Designing a nanobody against YALI0D02453p

The target is YALI0D02453p, from Yarrowia lipolytica: MGMIYIKQAQQEHTSTSQLPLIAGNNSYLGDLLNSDAPPDKQLSAGFFRQLKGEPLKYKYDYDEMKICVEGGMRVSDGTQTVDAKPGDIFYFHDGDEITFDTDDYALNFFVGLRPKGQV

The starting nanobody, numbered sequentially along its chain: QVQLVESGGGLVQAGGTLKLSCAASGSIYRILSMAWYRQAPGKQRELVASINSYDIIVYADSVKGRFTISKDNAENTLYLRMNSLKPEDTAVYYCKAKVDLGYLLESYWGQGTQVTVSS

Folding the sequences together gives this model.
């Protein structure tokens, strides 16, 4: 068992034809890598593409970290709202209710502590 | 506003078969994923099997080859066929669903159904 390397993942695995639609007509998210751990200790990583449209409201029941890698995303936890730019990192806790919105589009890489495919 | 109701639990001898069902009802726009978890006395709740709307299926190693998860999208119902049951499968089995309410993506849990496997 060794390192898994995915060359050019941001460029090659993040189109709307590759990522599952999870909400509305504008929120796309799919796993790219999942750890070999038991499902209750599994890391699930991939990309989240948000297009202009209805905001995505999502209530977490797991922990997840996310980095914005393209575009810009407005993110609110109900007490603060930030305009994320590429390079900005988030930590979302189990129980957080988050609103994701954008004026154009955003692409994010995430790692969540959840079973594969359980978005 | 969403309810998950498990059924099909009971007492069975080792080597036996049970089929669990979980019916989802309420104000549901769509179901993104469903899963079976179990909790034995004194243990943490653990994932048994999950299936999402793209038919990605995950099983815990301890049940692979013995249990089969399936769903009926028309009835919003999740199933777990449990073959070759062992005493260590004894637990309360819970249904979980990640649901798109139209305005929020949120998880729901059922109340659980007891499975007891006697030697």
């Amino acid at each position: 068992m060794g390192m898994i390397y995915i060359k050019q993942a941001q460029q090659e695995h993040t189109s709307t034809s590759q990522l599952p639609l999870i909400a509305g007509n504008n929120s796309y998210l799919g796993d790219l890598l999942n750890s070999d751990a038991p499902p209750d200790k599994q890391l699930s990583a991939g990309f989240f593409r948000q297009l202009k449209g209805e905001p995505l409201k999502y209530k977490y029941d797991y922990d997840e970290m996310k980095i914005c890698v393209e575009g810009g995303m407005r993110v609110s936890d109900g007490t603060q709202t930030v305009d994320a730019k590429p390079g900005d990192i988030f930590y979302f806790h189990d129980g957080d209710e988050i609103t994701f919105d954008t004026d154009d589009y955003a692409l994010n890489f995430f790692v969540g502590l959840r079973p594969k495919g359980q978005v | 506003q969403v309810q998950l109701v498990e059924s099909g639990g009971g007492l069975v001898q080792a080597g036996g078969t049970l089929k669990l069902s979980c019916a989802a009802s309420g104000s549901i726009y769509r179901i993104l994923s469903m899963a079976w978890y179990r909790q034995a006395p004194g243990k943490q709740r653990e994932l048994v099997a999950s299936i999402n709307s793209y038919d990605i299926i995950v099983y815990a190693d301890s049940v692979k080859g013995r249990f089969t998860i399936s769903k009926d999208n028309a009835e919003n119902t999740l199933y777990l066929r449990m073959n070759s049951l062992k005493p260590e499968d004894t637990a309360v089995y819970y249904c979980k669903a990640k649901v798109d309410l139209g305005y929020l993506l949120e998880s729901y849990w059922g109340q659980g159904t007891q499975v007891t496997v006697s030697s």

Every structure and every effect on binding here is a computer prediction rather than a measurement.

1. Problem: Would Y54Q, in the binder's CDR2, likely weaken its hold on the target? Solution: Unlikely; the predicted hold tightens. Tyrosine packs on target P20 and hydrogen-bonds to the L21 backbone, while glutamine keeps only the packing. Elsewhere, binder R30 and D100 gain contacts along target L21 to G24, and binder L104 loses some packing. The smaller side chain may let the binder settle against this target loop. Y54Q enters the baseline.

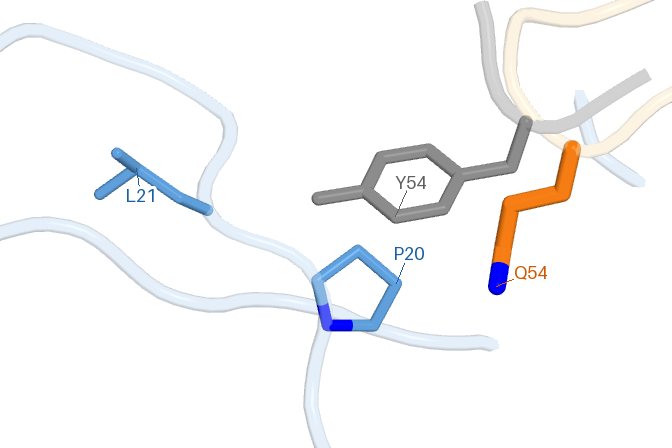
Y54Q beside target P20 and L21, with the old side chain gray, the new one orange and target residues blue. Each close-up shows one of several predicted models, with close polar atoms joined by dashes; the description keeps to bonds found in a majority of the models.

2. Problem: Which binds more tightly, the CDR2 candidate N52H or the baseline? Solution: The baseline, by a wide predicted margin. Both side chains rest on target G117, but only asparagine hydrogen-bonds to its backbone. Binder L47 and S50 also lose their packing on target P115 and Q118. The bulkier ring probably fits poorly against this stretch.

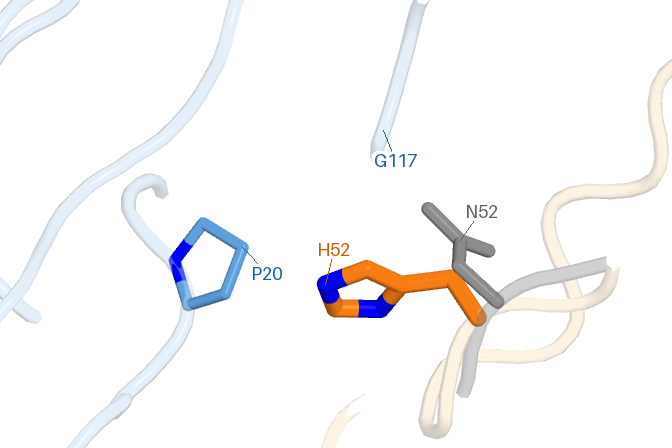
N52H with target P20 and G117.

3. Problem: How does K98R, in CDR3, rate as a change to binding? Solution: Neutral, most likely. Arginine preserves lysine's salt bridge with target D61 and its contacts with Y58 and V119. It adds a hydrogen bond to the K59 backbone, while binder D100 and G102 lose theirs to target G24. Either positive side chain seems to suit the acidic partner, and the baseline keeps K98.

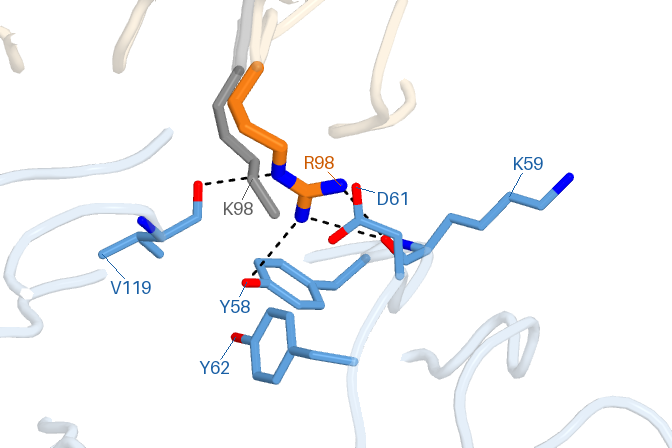
K98R among target Y58, K59, D61, Y62 and V119.

4. Problem: Is L32Y, in CDR1, likely to compromise the binder's grip? Solution: Yes, the modelled grip loosens. Tyrosine packs on target I22, as leucine does, and also reaches V119. However, binder L105 comes away from target A23 and L56, and binder V58 from target P39. The larger ring may nudge other parts of the interface apart.

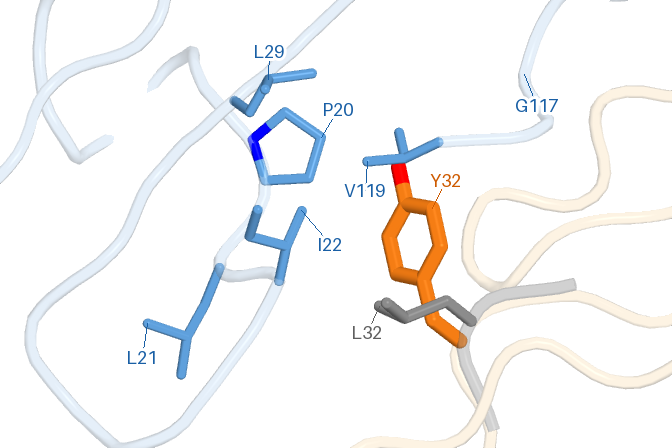
L32Y near target residues including I22 and V119.

5. Problem: Compare the CDR3 candidate S107P with the baseline: which holds the target better? Solution: The candidate is predicted to. Serine's hydrogen bond to target D61 gives way to proline packing on K59 and D61. Binder Y29 gains contact with target G24, although binder K98 and L105 give up some contacts. Proline restricts the backbone, which may steady the loop in a useful shape. S107P joins Y54Q in the baseline.

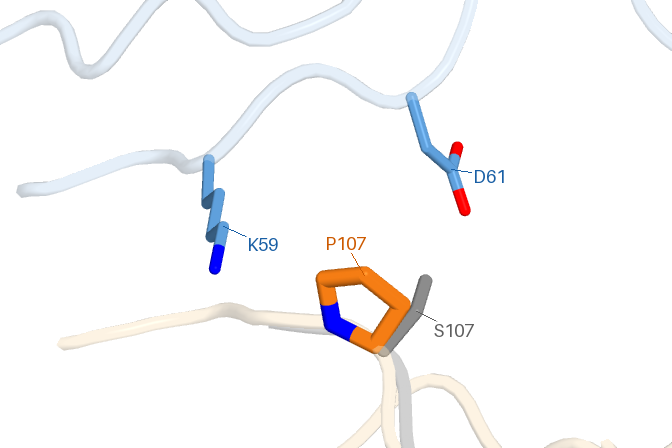
S107P beside target K59 and D61.

6. Problem: What does P107V, at the same CDR3 position, do for binding? Solution: It is most likely harmful. Proline lies against target K59 and D61, whereas valine only grazes D61. Binder L105 recovers some packing, but binder G102 loses its backbone bond to target G24. A similarly sized nonpolar group is apparently no substitute for the ring.

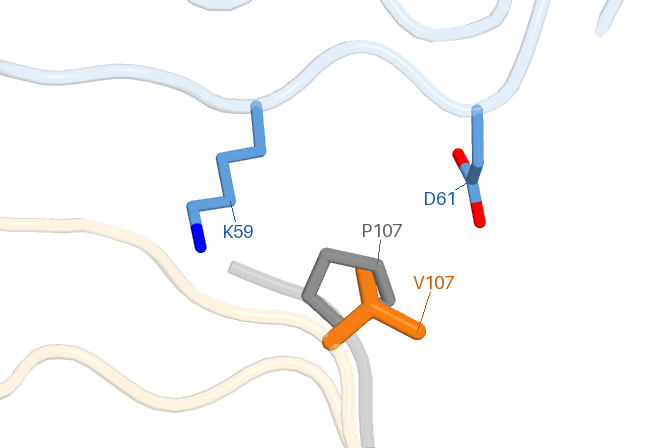
P107V beside target K59 and D61.

7. Problem: Would L105N, in CDR3, undermine the hold on the target? Solution: Yes, severely, according to the prediction. Leucine packs on target I22 and Y58 while its backbone pairs with K57 and K59, like a strand added to a sheet. With asparagine, the binder has no reliable modelled placement, so its contacts cannot be read. A polar amide is plausibly a poor match for this greasy spot.

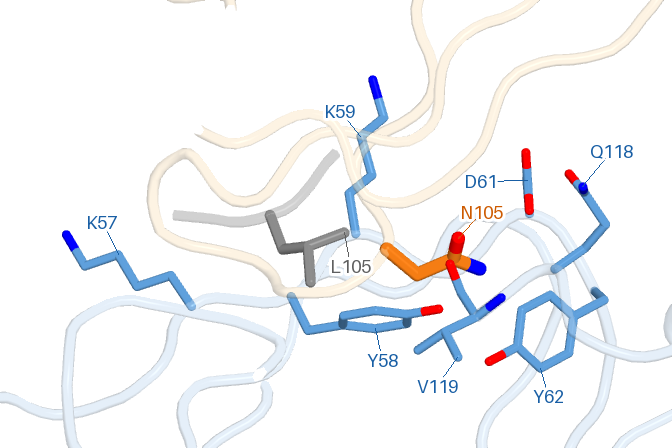
L105N, overlaid on the baseline's pose, near target residues including K57, Y58 and K59.

8. Problem: Between the CDR3 candidate D100L and the baseline, which is the tighter binder? Solution: The baseline is expected to be far tighter. Leucine retains the packing on target A23 but cannot make aspartate's hydrogen bond to the G24 backbone. Binder Y29 and R30 lose contact with G24 too. The aspartate may help organize the binder's loops around this turn.

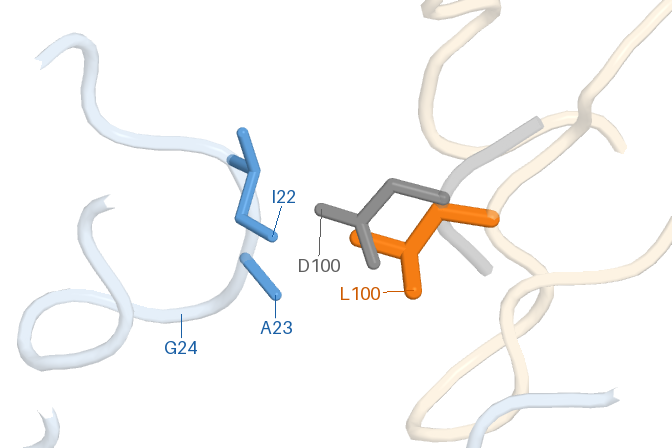
D100L with target I22, A23 and G24.

9. Problem: How should we rate P107A, in CDR3? Solution: Probably detrimental to binding. Alanine still touches target D61 but lacks proline's packing on K59. Contacts return at binder K98 and L105 without making up the difference. Serine, valine and alanine all trail proline, which points to its rigidity, its reach to K59, or both.

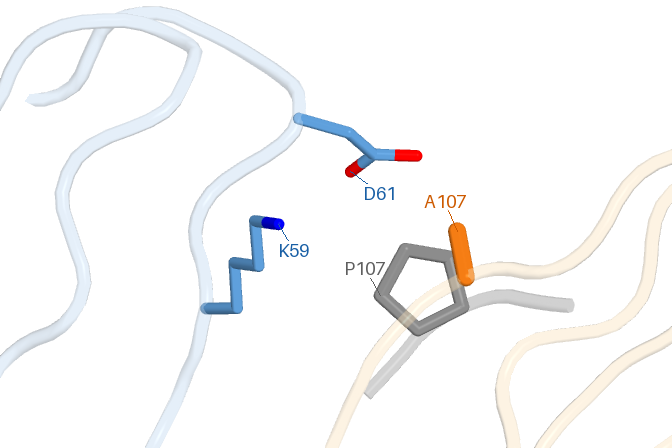
P107A beside target K59 and D61.

10. Problem: Does R30L, in CDR1, put the binder's grip at risk? Solution: Yes, the predicted loss is large. Arginine packs on target L21 and hydrogen-bonds to the G24 backbone, while leucine finds no lasting partner. Binder Y29 and G102 also let go of G24. Leucine seems to leave this target loop poorly supported.

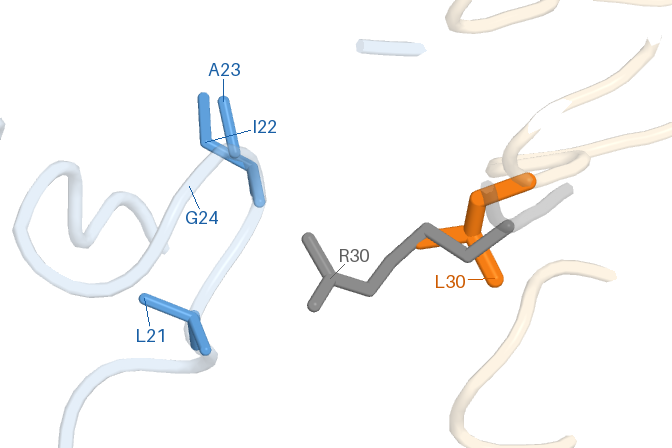
R30L along target L21, I22, A23 and G24.

11. Problem: Which should bind better, the baseline or the CDR2 candidate Q54F? Solution: The baseline, in the computed comparison. Both residues pack on target P20, though binder Y29 loses contact with G24 in the candidate. The local contacts explain little, but glutamine outperforms both tyrosine and phenylalanine, suggesting that a flexible polar side chain suits this spot better than an aromatic one.

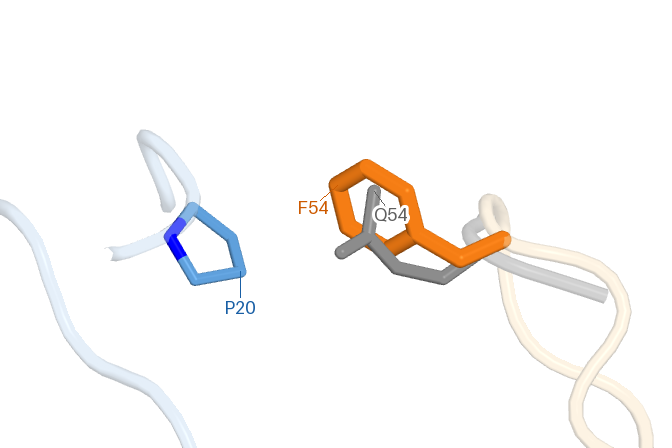
Q54F against target P20.

12. Problem: What is the verdict on S50G, in CDR2? Solution: Beneficial, most likely. Serine packs on and hydrogen-bonds to target Q118, which glycine scarcely reaches. Instead, the backbone of neighboring binder I51 forms a hydrogen bond with Q118. Removing the side chain may give that glutamine room to reach the main chain. The baseline now carries S50G/Y54Q/S107P.

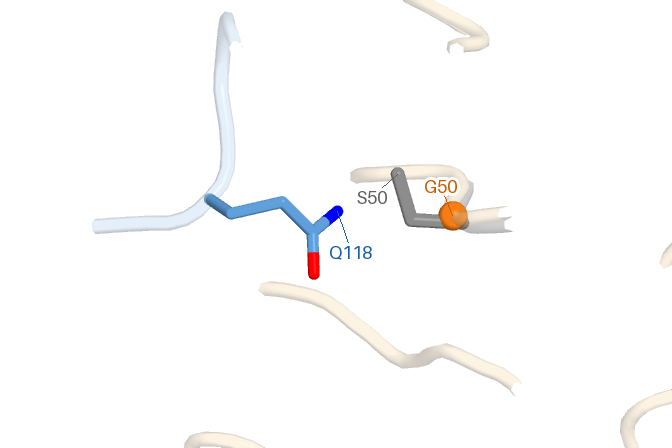
S50G next to target Q118.

13. Problem: Would Y59W, in CDR2, likely loosen the hold? Solution: Unlikely; the predicted hold stays about the same. Either ring only brushes target P39, so extra bulk has little to act on. Target Q118 trades its bond with binder I51 for one with binder K98, and binder V58 gains packing on target P115. Binder Y59 stays.

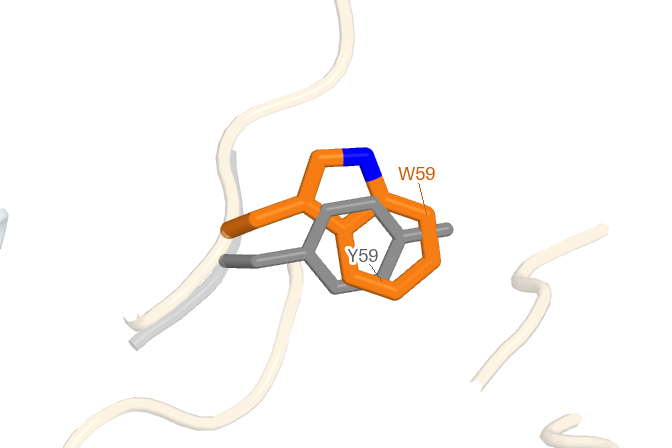
Y59W, with no target residue close enough to be drawn.

14. Problem: Set the CDR3 candidate L104G against the baseline: which binds more tightly? Solution: The prediction favors the baseline. Leucine packs on target K57, and glycine makes hardly any contact there. Binder Y29, G102 and Y103 all lose contacts with target G24. Lost packing and a floppier backbone may together unsettle the loop.

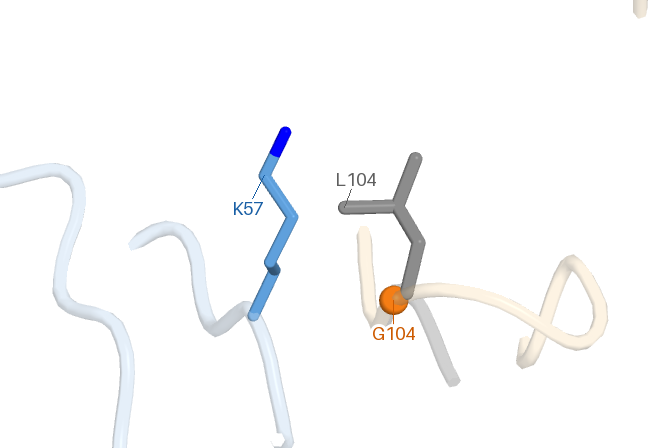
L104G beside target K57.

15. Problem: How does K98L, in CDR3, rate for binding? Solution: Harmful, most likely. Leucine still packs on target V119 but forfeits lysine's salt bridge with D61 and hydrogen bond to the V119 backbone. Since arginine keeps both and is tolerated, a positive, hydrogen-bonding tip appears to matter here.

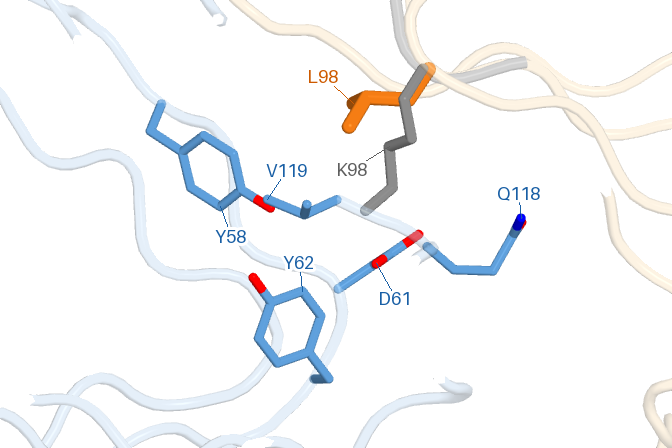
K98L among target residues including D61 and V119.

16. Problem: Might L104F, in CDR3, compromise the hold on the target? Solution: Probably not; the modelled hold is essentially unchanged. Phenylalanine packs on target K57 as leucine does and extends to E97, with no evident benefit. Given the glycine result, this position seems to need some bulk without being particular about shape. L104 remains.

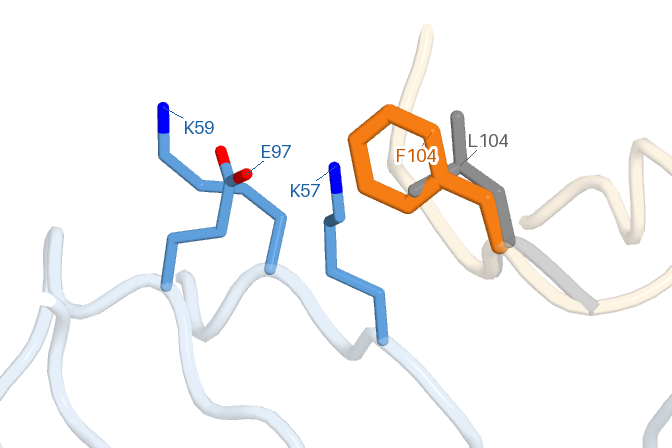
L104F with target K57, K59 and E97.

17. Problem: Which grips better, the CDR1 candidate R30Y or the baseline? Solution: Neither; they look equivalent in the prediction. Tyrosine gives up arginine's contacts with target L21 and G24 and only skims I22. Binder D100 loses its contacts with A23 and G24, while binder M34, K98 and L104 gain others. Those gains may compensate, but the contacts do not clearly explain why tyrosine is tolerated and leucine is not. The baseline keeps R30.

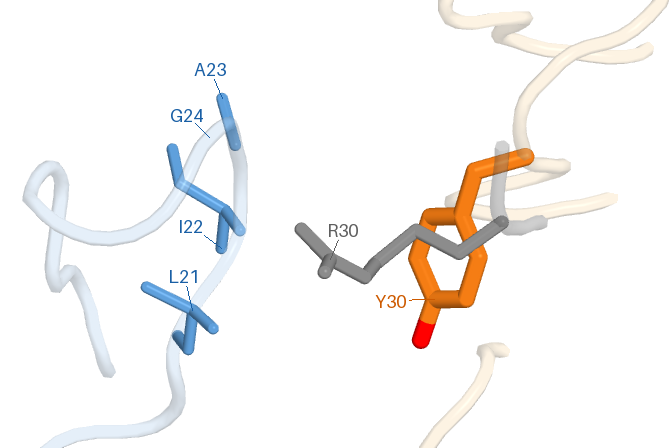
R30Y along target L21, I22, A23 and G24.

18. Problem: How would you rate G102H, in CDR3? Solution: Most likely neutral for binding. Glycine and histidine make the same backbone-to-backbone hydrogen bond with target G24. That bond needs no particular side chain, which probably explains the tolerance. G102 stays.

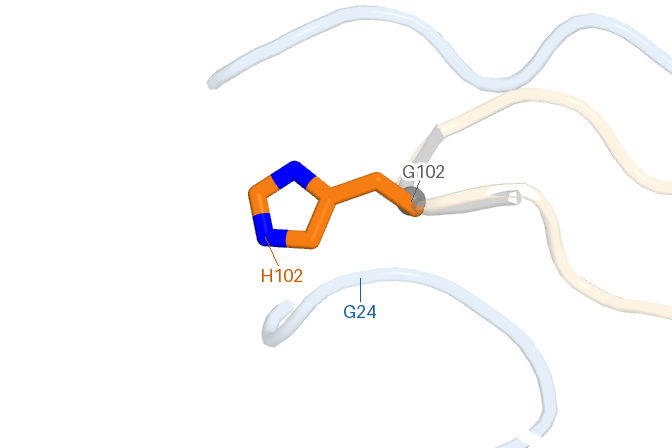
G102H beside target G24.

19. Problem: Would L105Y, in CDR3, likely weaken the hold? Solution: Yes, the computed hold is much weaker. Tyrosine keeps leucine's packing on target I22 and Y58 and its backbone pairing with K57 and K59. It even adds packing and a hydrogen bond at V119, though binder Y29 leaves target G24. These contacts do not account for so large a drop; the ring may be too big or too polar for the site.

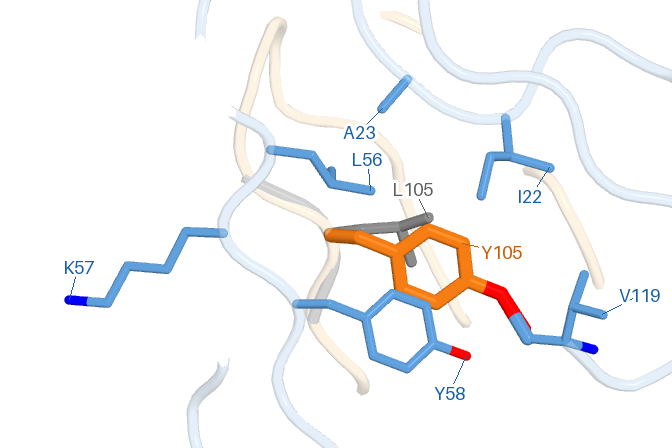
L105Y among target residues including I22, Y58 and V119.

The best design is S50G/Y54Q/S107P, predicted to bind far better than the start and modelled with a confident interface: QVQLVESGGGLVQAGGTLKLSCAASGSIYRILSMAWYRQAPGKQRELVAGINSQDIIVYADSVKGRFTISKDNAENTLYLRMNSLKPEDTAVYYCKAKVDLGYLLEPYWGQGTQVTVSS

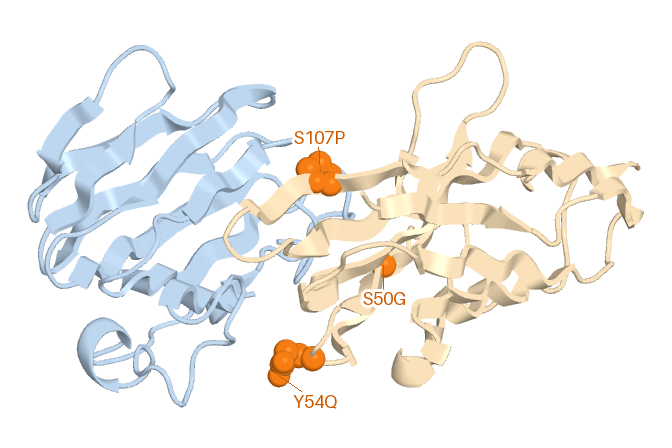
The final complex, with the target pale blue, the binder pale orange and the side chains that differ from the start as orange spheres.

So what does this target want? Along its K57 to D61 stretch, the predictions favor a CDR3 that pairs backbone to backbone, with leucine at binder position 105 against target I22 and Y58. They also favor a bulky nonpolar residue at 104, proline at 107 and a positive side chain at 98 facing target D61.

Along the target's P20 to G24 loop, the favored binder residues are glutamine at 54, leucine at 32, aspartate at 100 and arginine or tyrosine at 30. At the target's G117 and Q118, they are asparagine at 52 for its backbone hydrogen bond and glycine at 50, apparently for the room it leaves.

The predictions argue most strongly against asparagine or tyrosine at binder position 105, histidine at 52 and leucine at 30 or 100. They also disfavor aromatics at 54, tyrosine at 32, leucine at 98, glycine at 104 and giving up P107. Throughout, a close fit appears to count for more than extra contacts.